# Shaping a minibinder against a Campylobacter DUF4878 protein

A phenylalanine stands out among the charged residues along one helix of the target, a DUF4878 domain-containing protein from Campylobacter. All structures and binding effects described here are computed rather than measured.

Target sequence: MAYGSSNPEDLAKNFTKDLYSGDTKSVMSYIDLSEAKSDEEKTFVSDKITQVVAENAAKAKRMGGVKDIQIEEKTINKDSAKIRVLVLFNNDNNQSSNVFLAKKDRKWLVLLK

Starting 80-residue binder: MIDYLKLYQELRRELSFVKDEESLRKVVRRALKRNKIEVPENLEEAVREMRRIVRDFKRFERRYLGRIYRMGGLPVPEED

Modelled complex:
């Protein structure tokens, strides 16, 4: 039983997988949300992430679902990382995207800022 | 007297589809009626405050959530 990933590669892949599977709870758990301080900001963030996750899940479903997730490139430093992931869909389309990560308090988090 | 931030919270989804001033005015008027708040003949203050709050959250989103669309390959919404 792993508590989150100890490396940014696994986190980037898990984040991407959960994004396309519509797992909003897991997606939110990976993200650095420290800039949402007020209750209103927290609600706004939760609603926006829920919306984007749903849209990505719908996109993936239209392409037959995710077939595979691969790392195309990575730059990993002590407390920061940039991971380019390639998503292969079952309809033979693919999508490349960058995941930016930072290590805070010994834990890697996804950055959306 | 009107709590525009609370009104914004209620209207979040509707406001994401508003494209022009008249549409915003209609959404605001409808929300005031739903909350049993007397609707003034001139909605300009309510519309102005709602527009300001929407703008503030768009700025927050751009500054602190700017990558969320691109990580899945979704187009970044253009909102003015």
């Amino acid at each position: 039983m792993a508590y989150g990933s100890s490396n940014p590669e696994d986190l980037a892949k898990n984040f991407t997988k959960d994004l396309y599977s519509g797992d909003t709870k897991s997606v939110m758990s990976y993200i650095d949300l420290s800039e949402a301080k007020s209750d209103e900001e927290k609600t706004f963030v939760s609603d926006k992430i829920t919306q984007v996750v749903a849209e990505n899940a719908a996109k993936a479903k239209r392409m037959g679902g995710v077939k595979d997730i691969q790392i195309e490139e990575k730059t990993i430093n002590k407390d920061s990382a940039k991971i380019r992931v390639l998503v292969l869909f079952n309809n033979d389309n693919n999508q490349s995207s960058n995941v930016f990560l930072a290590k805070k308090d010994r834990k890697w988090l996804v950055l959306l800022k | 007297m009107i709590d525009y931030l609370k009104l914004y919270q209620e209207l979040r989804r509707e406001l994401s589809f508003v494209k022009d001033e008249e549409s915003l005015r209609k959404v605001v008027r409808r929300a005031l009626k739903r909350n049993k708040i007397e609707v003034p003949e001139n909605l300009e203050e309510a519309v102005r405050e709602m527009r300001r709050i929407v703008r503030d959250f768009k700025r927050f989103e751009r500054r602190y959530l700017g990558r969320i669309y691109r990580m899945g390959g979704l187009p970044v919404p253009e909102e003015d």

Initially, binder helix 3 covers that phenylalanine, target Phe44, and extends toward target Val52 and Leu112. Binder helix 1 meets target Glu40 and Asp47. Each round mutates the best design so far and is compared with it.

## Round 1: p.Gly72Gln

What does glutamine do at the end of helix 3?

Prediction: Computed binding drops sharply. Binder Gly72 only grazes target Leu19, Tyr20, Asn56 and Gln95. The mutant cannot be placed reliably, perhaps because a long polar side chain lacks room.

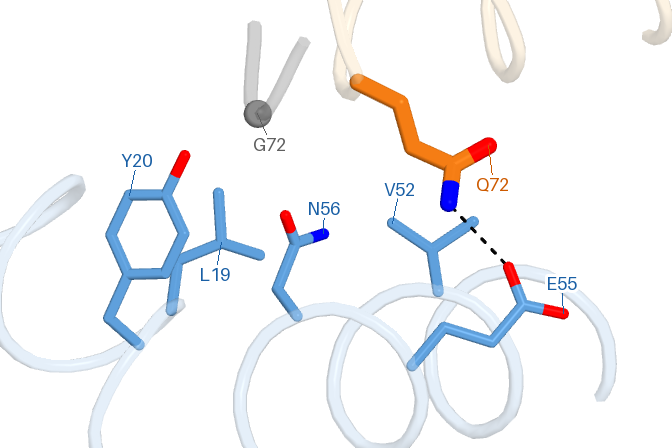
Binder p.Gly72Gln, old residue gray and new orange, with target Leu19, Tyr20, Val52 and Asn56 in blue. These views use one predicted model apiece and draw its polar contacts as dashes; the text counts only contacts that most of the models share.

## Round 2: p.Leu74Thr

How does threonine fare in the following loop?

Prediction: Predicted affinity falls. Binder Leu74 rests against target Val52, Glu55 and Asn56, whereas threonine merely brushes target Gln95. The shorter, more polar side chain probably covers this helix poorly.

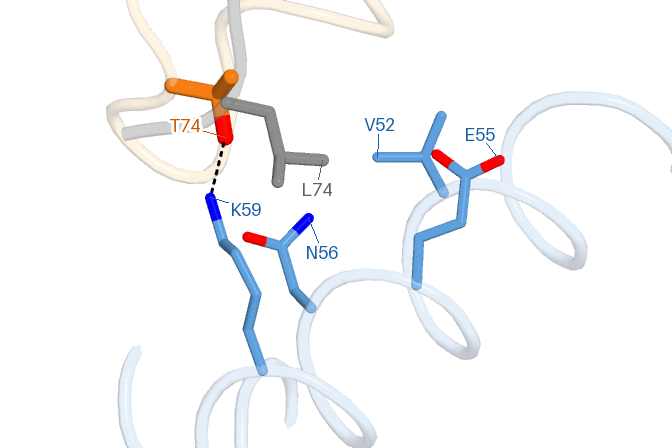
Binder p.Leu74Thr with target Val52, Glu55, Asn56 and Lys59.

## Round 3: p.Arg67Gln

What follows from removing this charge on helix 3?

Prediction: The mutation is predicted to be tolerated, with little change, and is not kept. Glutamine preserves packing against target Phe100 and Leu112 and the backbone hydrogen bond to Leu112. The lost bond to target Lys113's backbone appears dispensable.

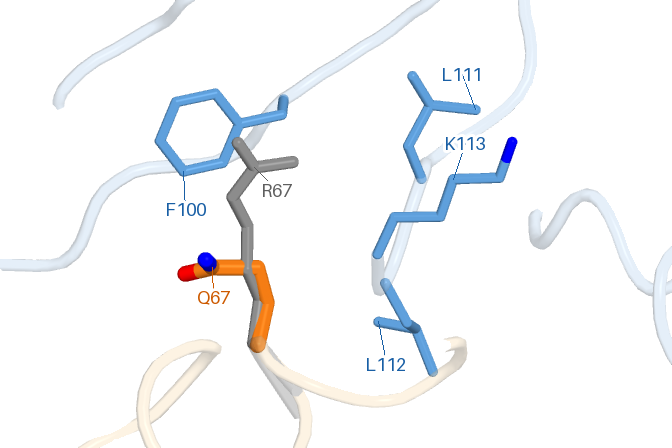
Binder p.Arg67Gln with target Phe100, Leu112 and Lys113.

## Round 4: p.Leu65Thr + p.Ile68Tyr

What if two helix 3 side chains acquire hydroxyl groups?

Prediction: A large predicted loss follows. Binder Leu65 ordinarily meets target Lys48 and Leu112, while Ile68 meets target Ile49, Val52 and Leu112. No dependable arrangement emerges for the mutant. Polarity or bulk may disrupt this largely hydrophobic patch, but neither mutation is isolated.

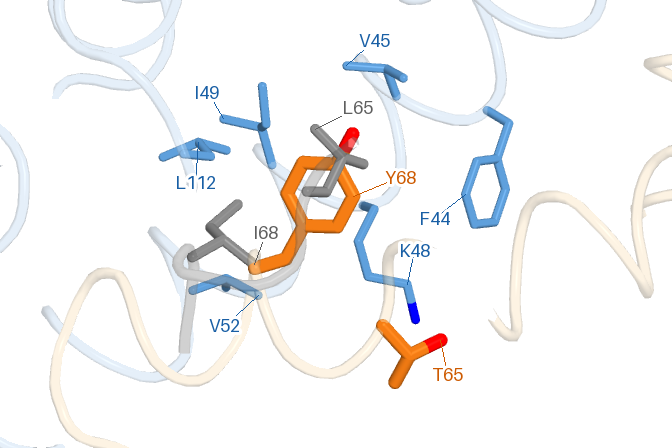
Binder p.Leu65Thr + p.Ile68Tyr with target Lys48, Ile49, Val52 and Leu112.

## Round 5: p.Gln9Met

How does methionine compare with glutamine on helix 1?

Prediction: Computed binding goes up, and the mutation is kept. Binder Gln9 skims target Glu40 and Thr43, while methionine settles against both. Its flexible, nonpolar chain plausibly suits their carbon-rich portions.

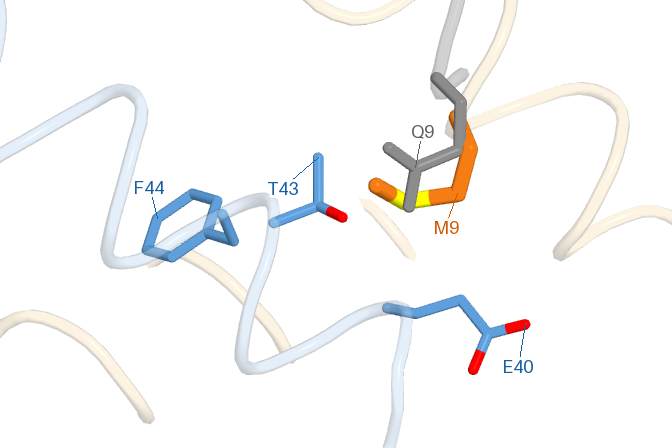
Binder p.Gln9Met with target Glu40, Thr43 and Phe44.

## Round 6: p.Arg67Trp

What does a large aromatic ring do at position 67?

Prediction: This is expected to be a much weaker binder. Tryptophan contacts target Leu112 and Lys113 and bonds to Leu111's backbone, but leaves Phe100. Binder positions 66 and 67 both lose their backbone hydrogen bonds to target Leu112, suggesting that the ring displaces this segment.

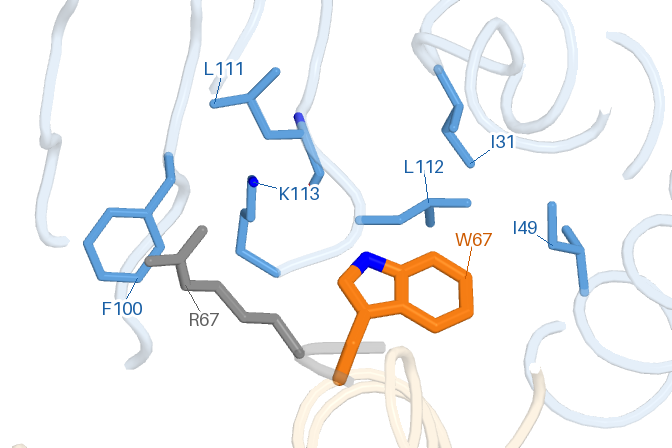
Binder p.Arg67Trp with target Phe100, Leu111, Leu112 and Lys113.

## Round 7: p.Leu11Val

What comes of shortening this helix 1 side chain?

Prediction: Predicted affinity rises, so valine joins the best design so far. Neither residue consistently touches the target. Binder Leu74 regains packing against target Val52, but the contacts offer no direct explanation.

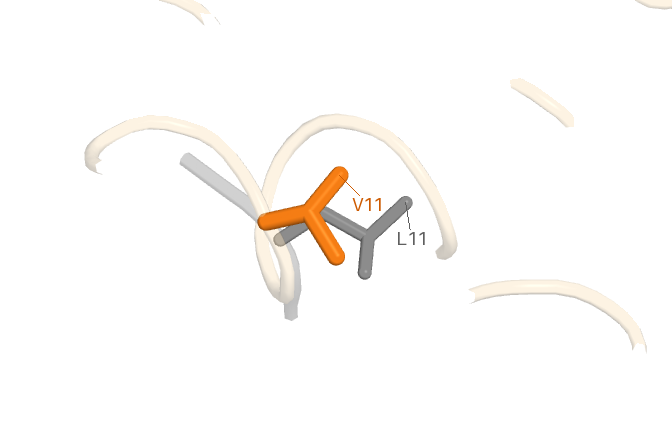
Binder p.Leu11Val, with no target residue near enough to draw.

## Round 8: p.Leu5Ile + p.Gly72Ala

How do small changes in helices 1 and 3 combine?

Prediction: Computed binding goes down steeply. Binder Ile5 still meets target Glu40, and Ala72 adds packing against target Leu19 and Val52 and a backbone hydrogen bond to Asn56. However, the binder shifts, and its Met9, Phe60 and Glu61 lose packing against target Thr43, Glu35 and Lys48, respectively. Either mutation could be responsible.

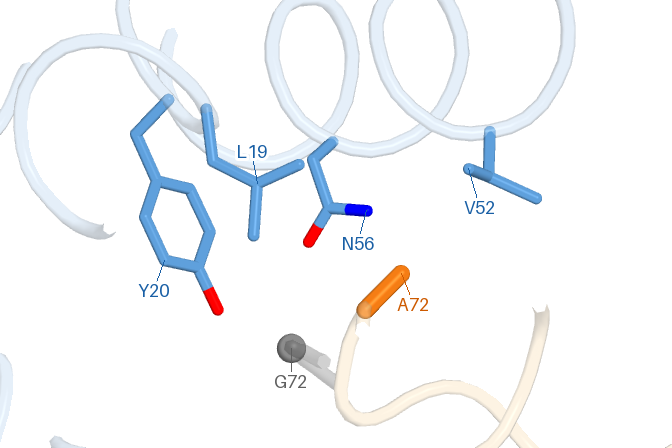
Binder p.Gly72Ala with target Leu19, Tyr20, Val52 and Asn56.

## Round 9: p.Leu5Ile + p.Phe17Lys

What if that isoleucine accompanies a lysine in helix 1?

Prediction: The pair is predicted to be damaging. Binder position 5 stays against target Glu40, and position 17 has no lasting target contact before or after, leaving the decline unexplained.

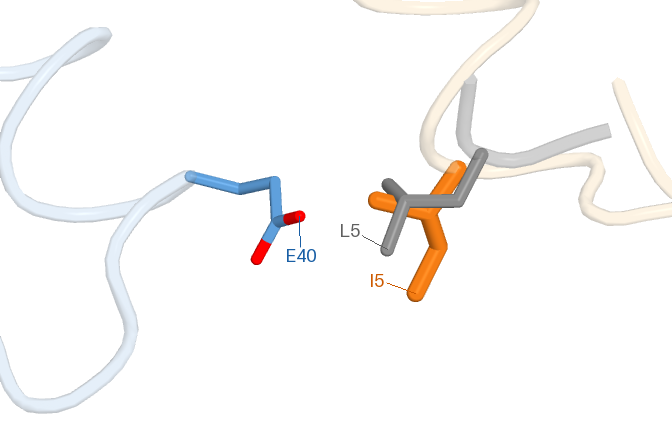
Binder p.Leu5Ile with target Glu40.

## Round 10: p.Leu65Val

How does valine compare with leucine within helix 3?

Prediction: Predicted affinity falls sharply. Binder Leu65 reaches target Val45, Lys48 and Leu112, whereas valine meets Phe44 and Lys48. Binder Gly66 and Arg67 lose their backbone bonds to target Leu112, so leucine's reach may hold this segment in place.

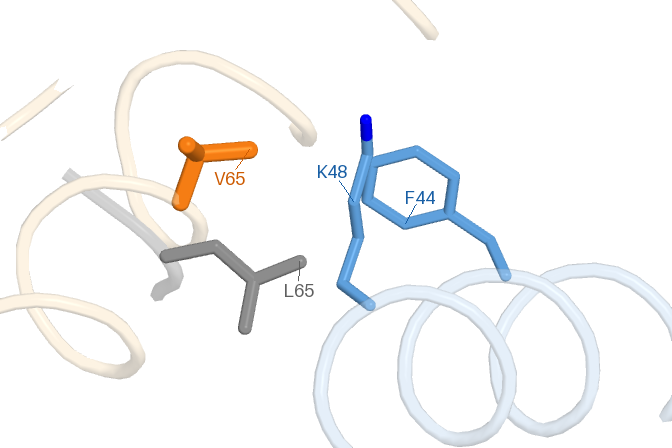
Binder p.Leu65Val with target Phe44 and Lys48, the old binder overlaid on the new pose.

## Round 11: p.Ile53Leu + p.Gly72Ala

What happens when Ala72 accompanies another helix 3 mutation?

Prediction: The result is a predicted gain, and both mutations are kept. Binder Leu53 grazes target Glu40, where isoleucine had no steady contact. Ala72 again nestles against target Leu19 and Val52 and bonds through its backbone to Asn56. The binder shifts, bringing its Leu5 against target Thr43 and its Met9 against Asp47. Given round 8, alanine's value may depend on its partner mutation.

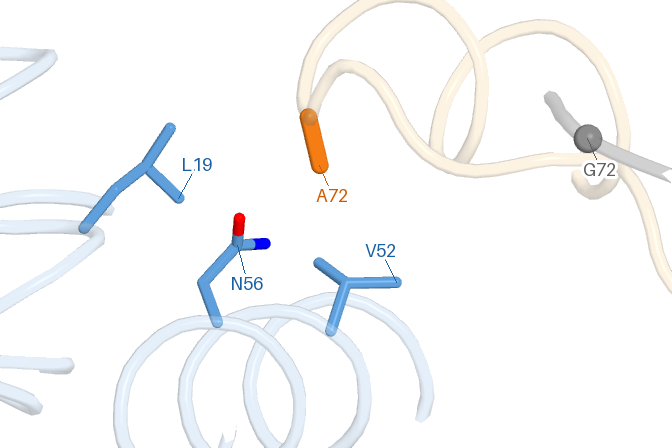
Binder p.Gly72Ala with target Leu19, Val52 and Asn56, the old binder overlaid on the new pose.

## Round 12: p.Met9Gln

How does the original glutamine fare in the shifted binder?

Prediction: Computed binding goes down. Packing against target Thr43 and Asp47 fades to a light touch, and binder Arg12 and Arg63 lose salt bridges to target Asp47 and Glu35, respectively. Nonpolar coverage again seems useful here.

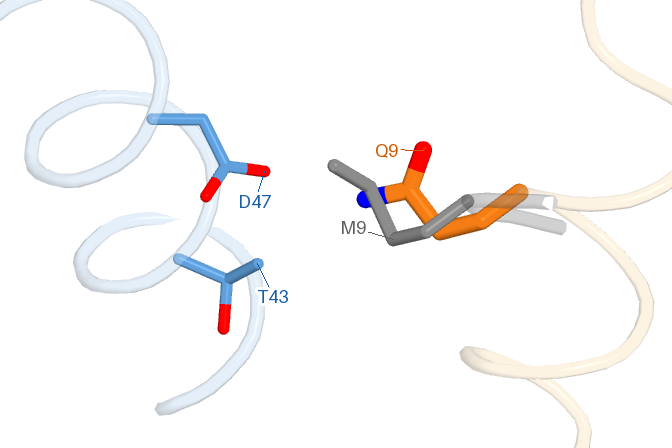
Binder p.Met9Gln with target Thr43 and Asp47.

## Round 13: p.Phe60Arg

What if a positive charge replaces this helix 3 ring?

Prediction: A far weaker binder is expected. Binder Phe60 lies against target Glu40, Glu41 and Phe44, while arginine retains only Glu41. Binder helix 1 also loses packing. Despite the acidic surroundings, aromatic contact apparently matters more than opposite charge.

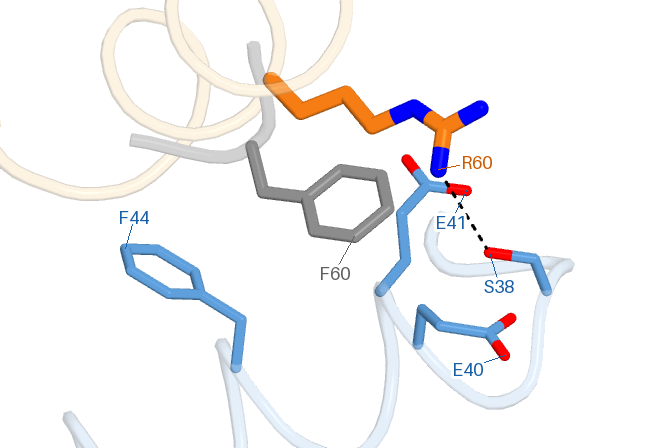
Binder p.Phe60Arg with target Glu40, Glu41 and Phe44.

## Round 14: p.Gly73Ser

What does serine do just beyond helix 3?

Prediction: The predicted loss is large. The backbone hydrogen bond to target Gln95 survives, but distant contacts rearrange, with binder Leu5 and Met9 losing their packing on target Thr43. Glycine may permit a turn that serine strains.

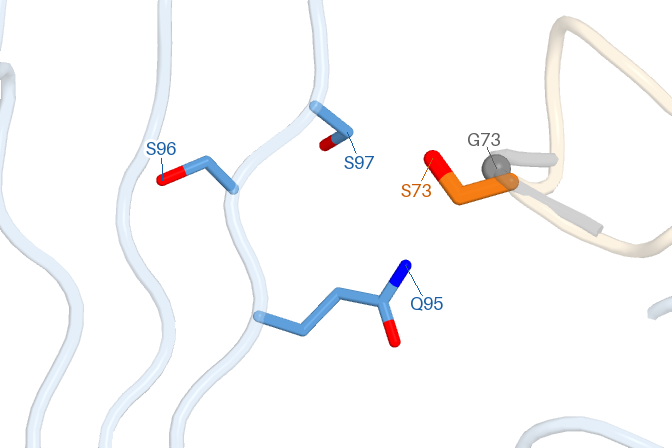
Binder p.Gly73Ser with target Gln95, Ser96 and Ser97.

## Round 15: p.Leu5Tyr + p.Arg67Leu

How do tyrosine on helix 1 and leucine on helix 3 combine?

Prediction: They are predicted to be severely damaging. Beforehand, binder Leu5 contacts target Asp39, Glu40 and Thr43, while Arg67 forms a salt bridge with target Glu35 and bonds to Leu112's backbone. Leucine cannot supply that salt bridge, but without a credible mutant complex or separate tests, the cause remains open.

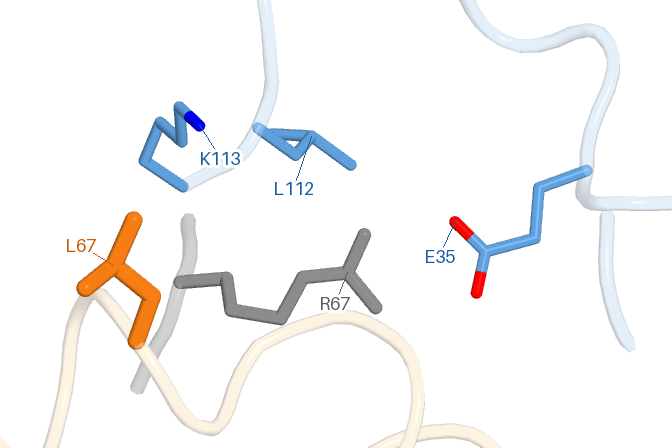
Binder p.Arg67Leu overlaid on the earlier pose, with target Glu35, Leu112 and Lys113.

## Round 16: p.Arg12Phe

What if a ring replaces this helix 1 charge?

Prediction: Predicted affinity falls. Binder Arg12 forms a salt bridge with target Asp47, whereas phenylalanine finds no stable partner. Losing that charge pair is the likely cost.

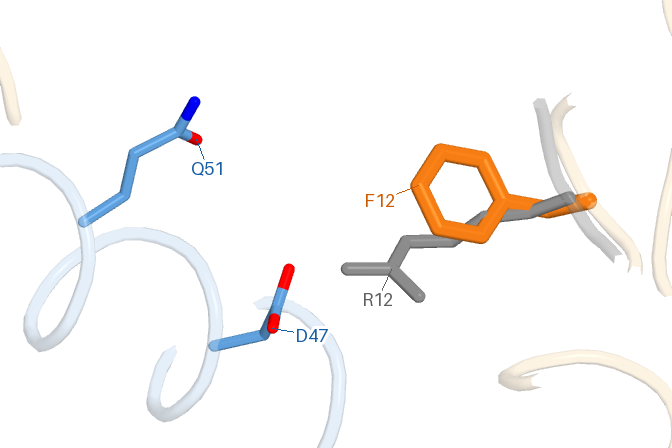
Binder p.Arg12Phe with target Asp47 and Gln51.

## The design with p.Gln9Met + p.Leu11Val + p.Ile53Leu + p.Gly72Ala

The overall best comes from round 11. It has a confidently modelled interface and is expected to be a much stronger binder than the starting design.

Final sequence: MIDYLKLYMEVRRELSFVKDEESLRKVVRRALKRNKIEVPENLEEAVREMRRLVRDFKRFERRYLGRIYRMAGLPVPEED

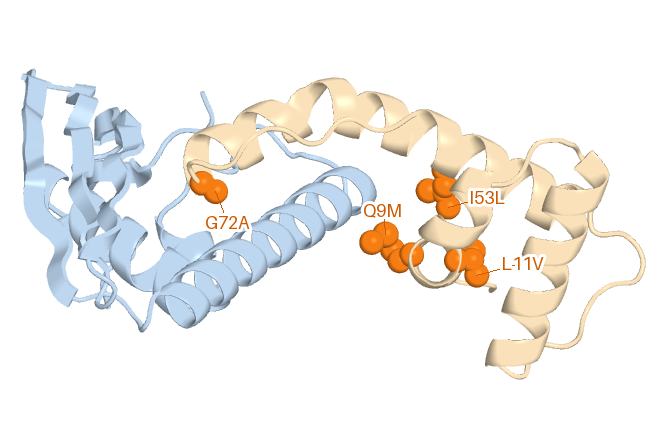
The final complex, target pale blue and binder pale orange, with mutated side chains as orange spheres.

## What this target wants

The predictions favor a hydrophobic face on binder helix 3. Aromatic Phe60 sits against target Phe44, alongside the binder's untested Phe57 and Tyr64. Binder Leu65, Ile68 and the loop's Leu74 lay aliphatic side chains along the target helix from Val45 to Asn56. On binder helix 1, they favor nonpolar Met9 and positively charged Arg12 facing target Asp47, plus Val11 away from the interface.

Binder position 67, beside target Leu112, suits arginine and, at least before the shift, glutamine. Small residues suit the end of helix 3: glycine at 73, and alanine at 72 when paired with Leu53.

The predictions disfavor shortening binder Leu65 or Leu74, or placing arginine at 60, tryptophan at 67, glutamine at 72 or serine at 73. Keeping binder Leu5 also looks prudent, although its replacements are tested only in pairs.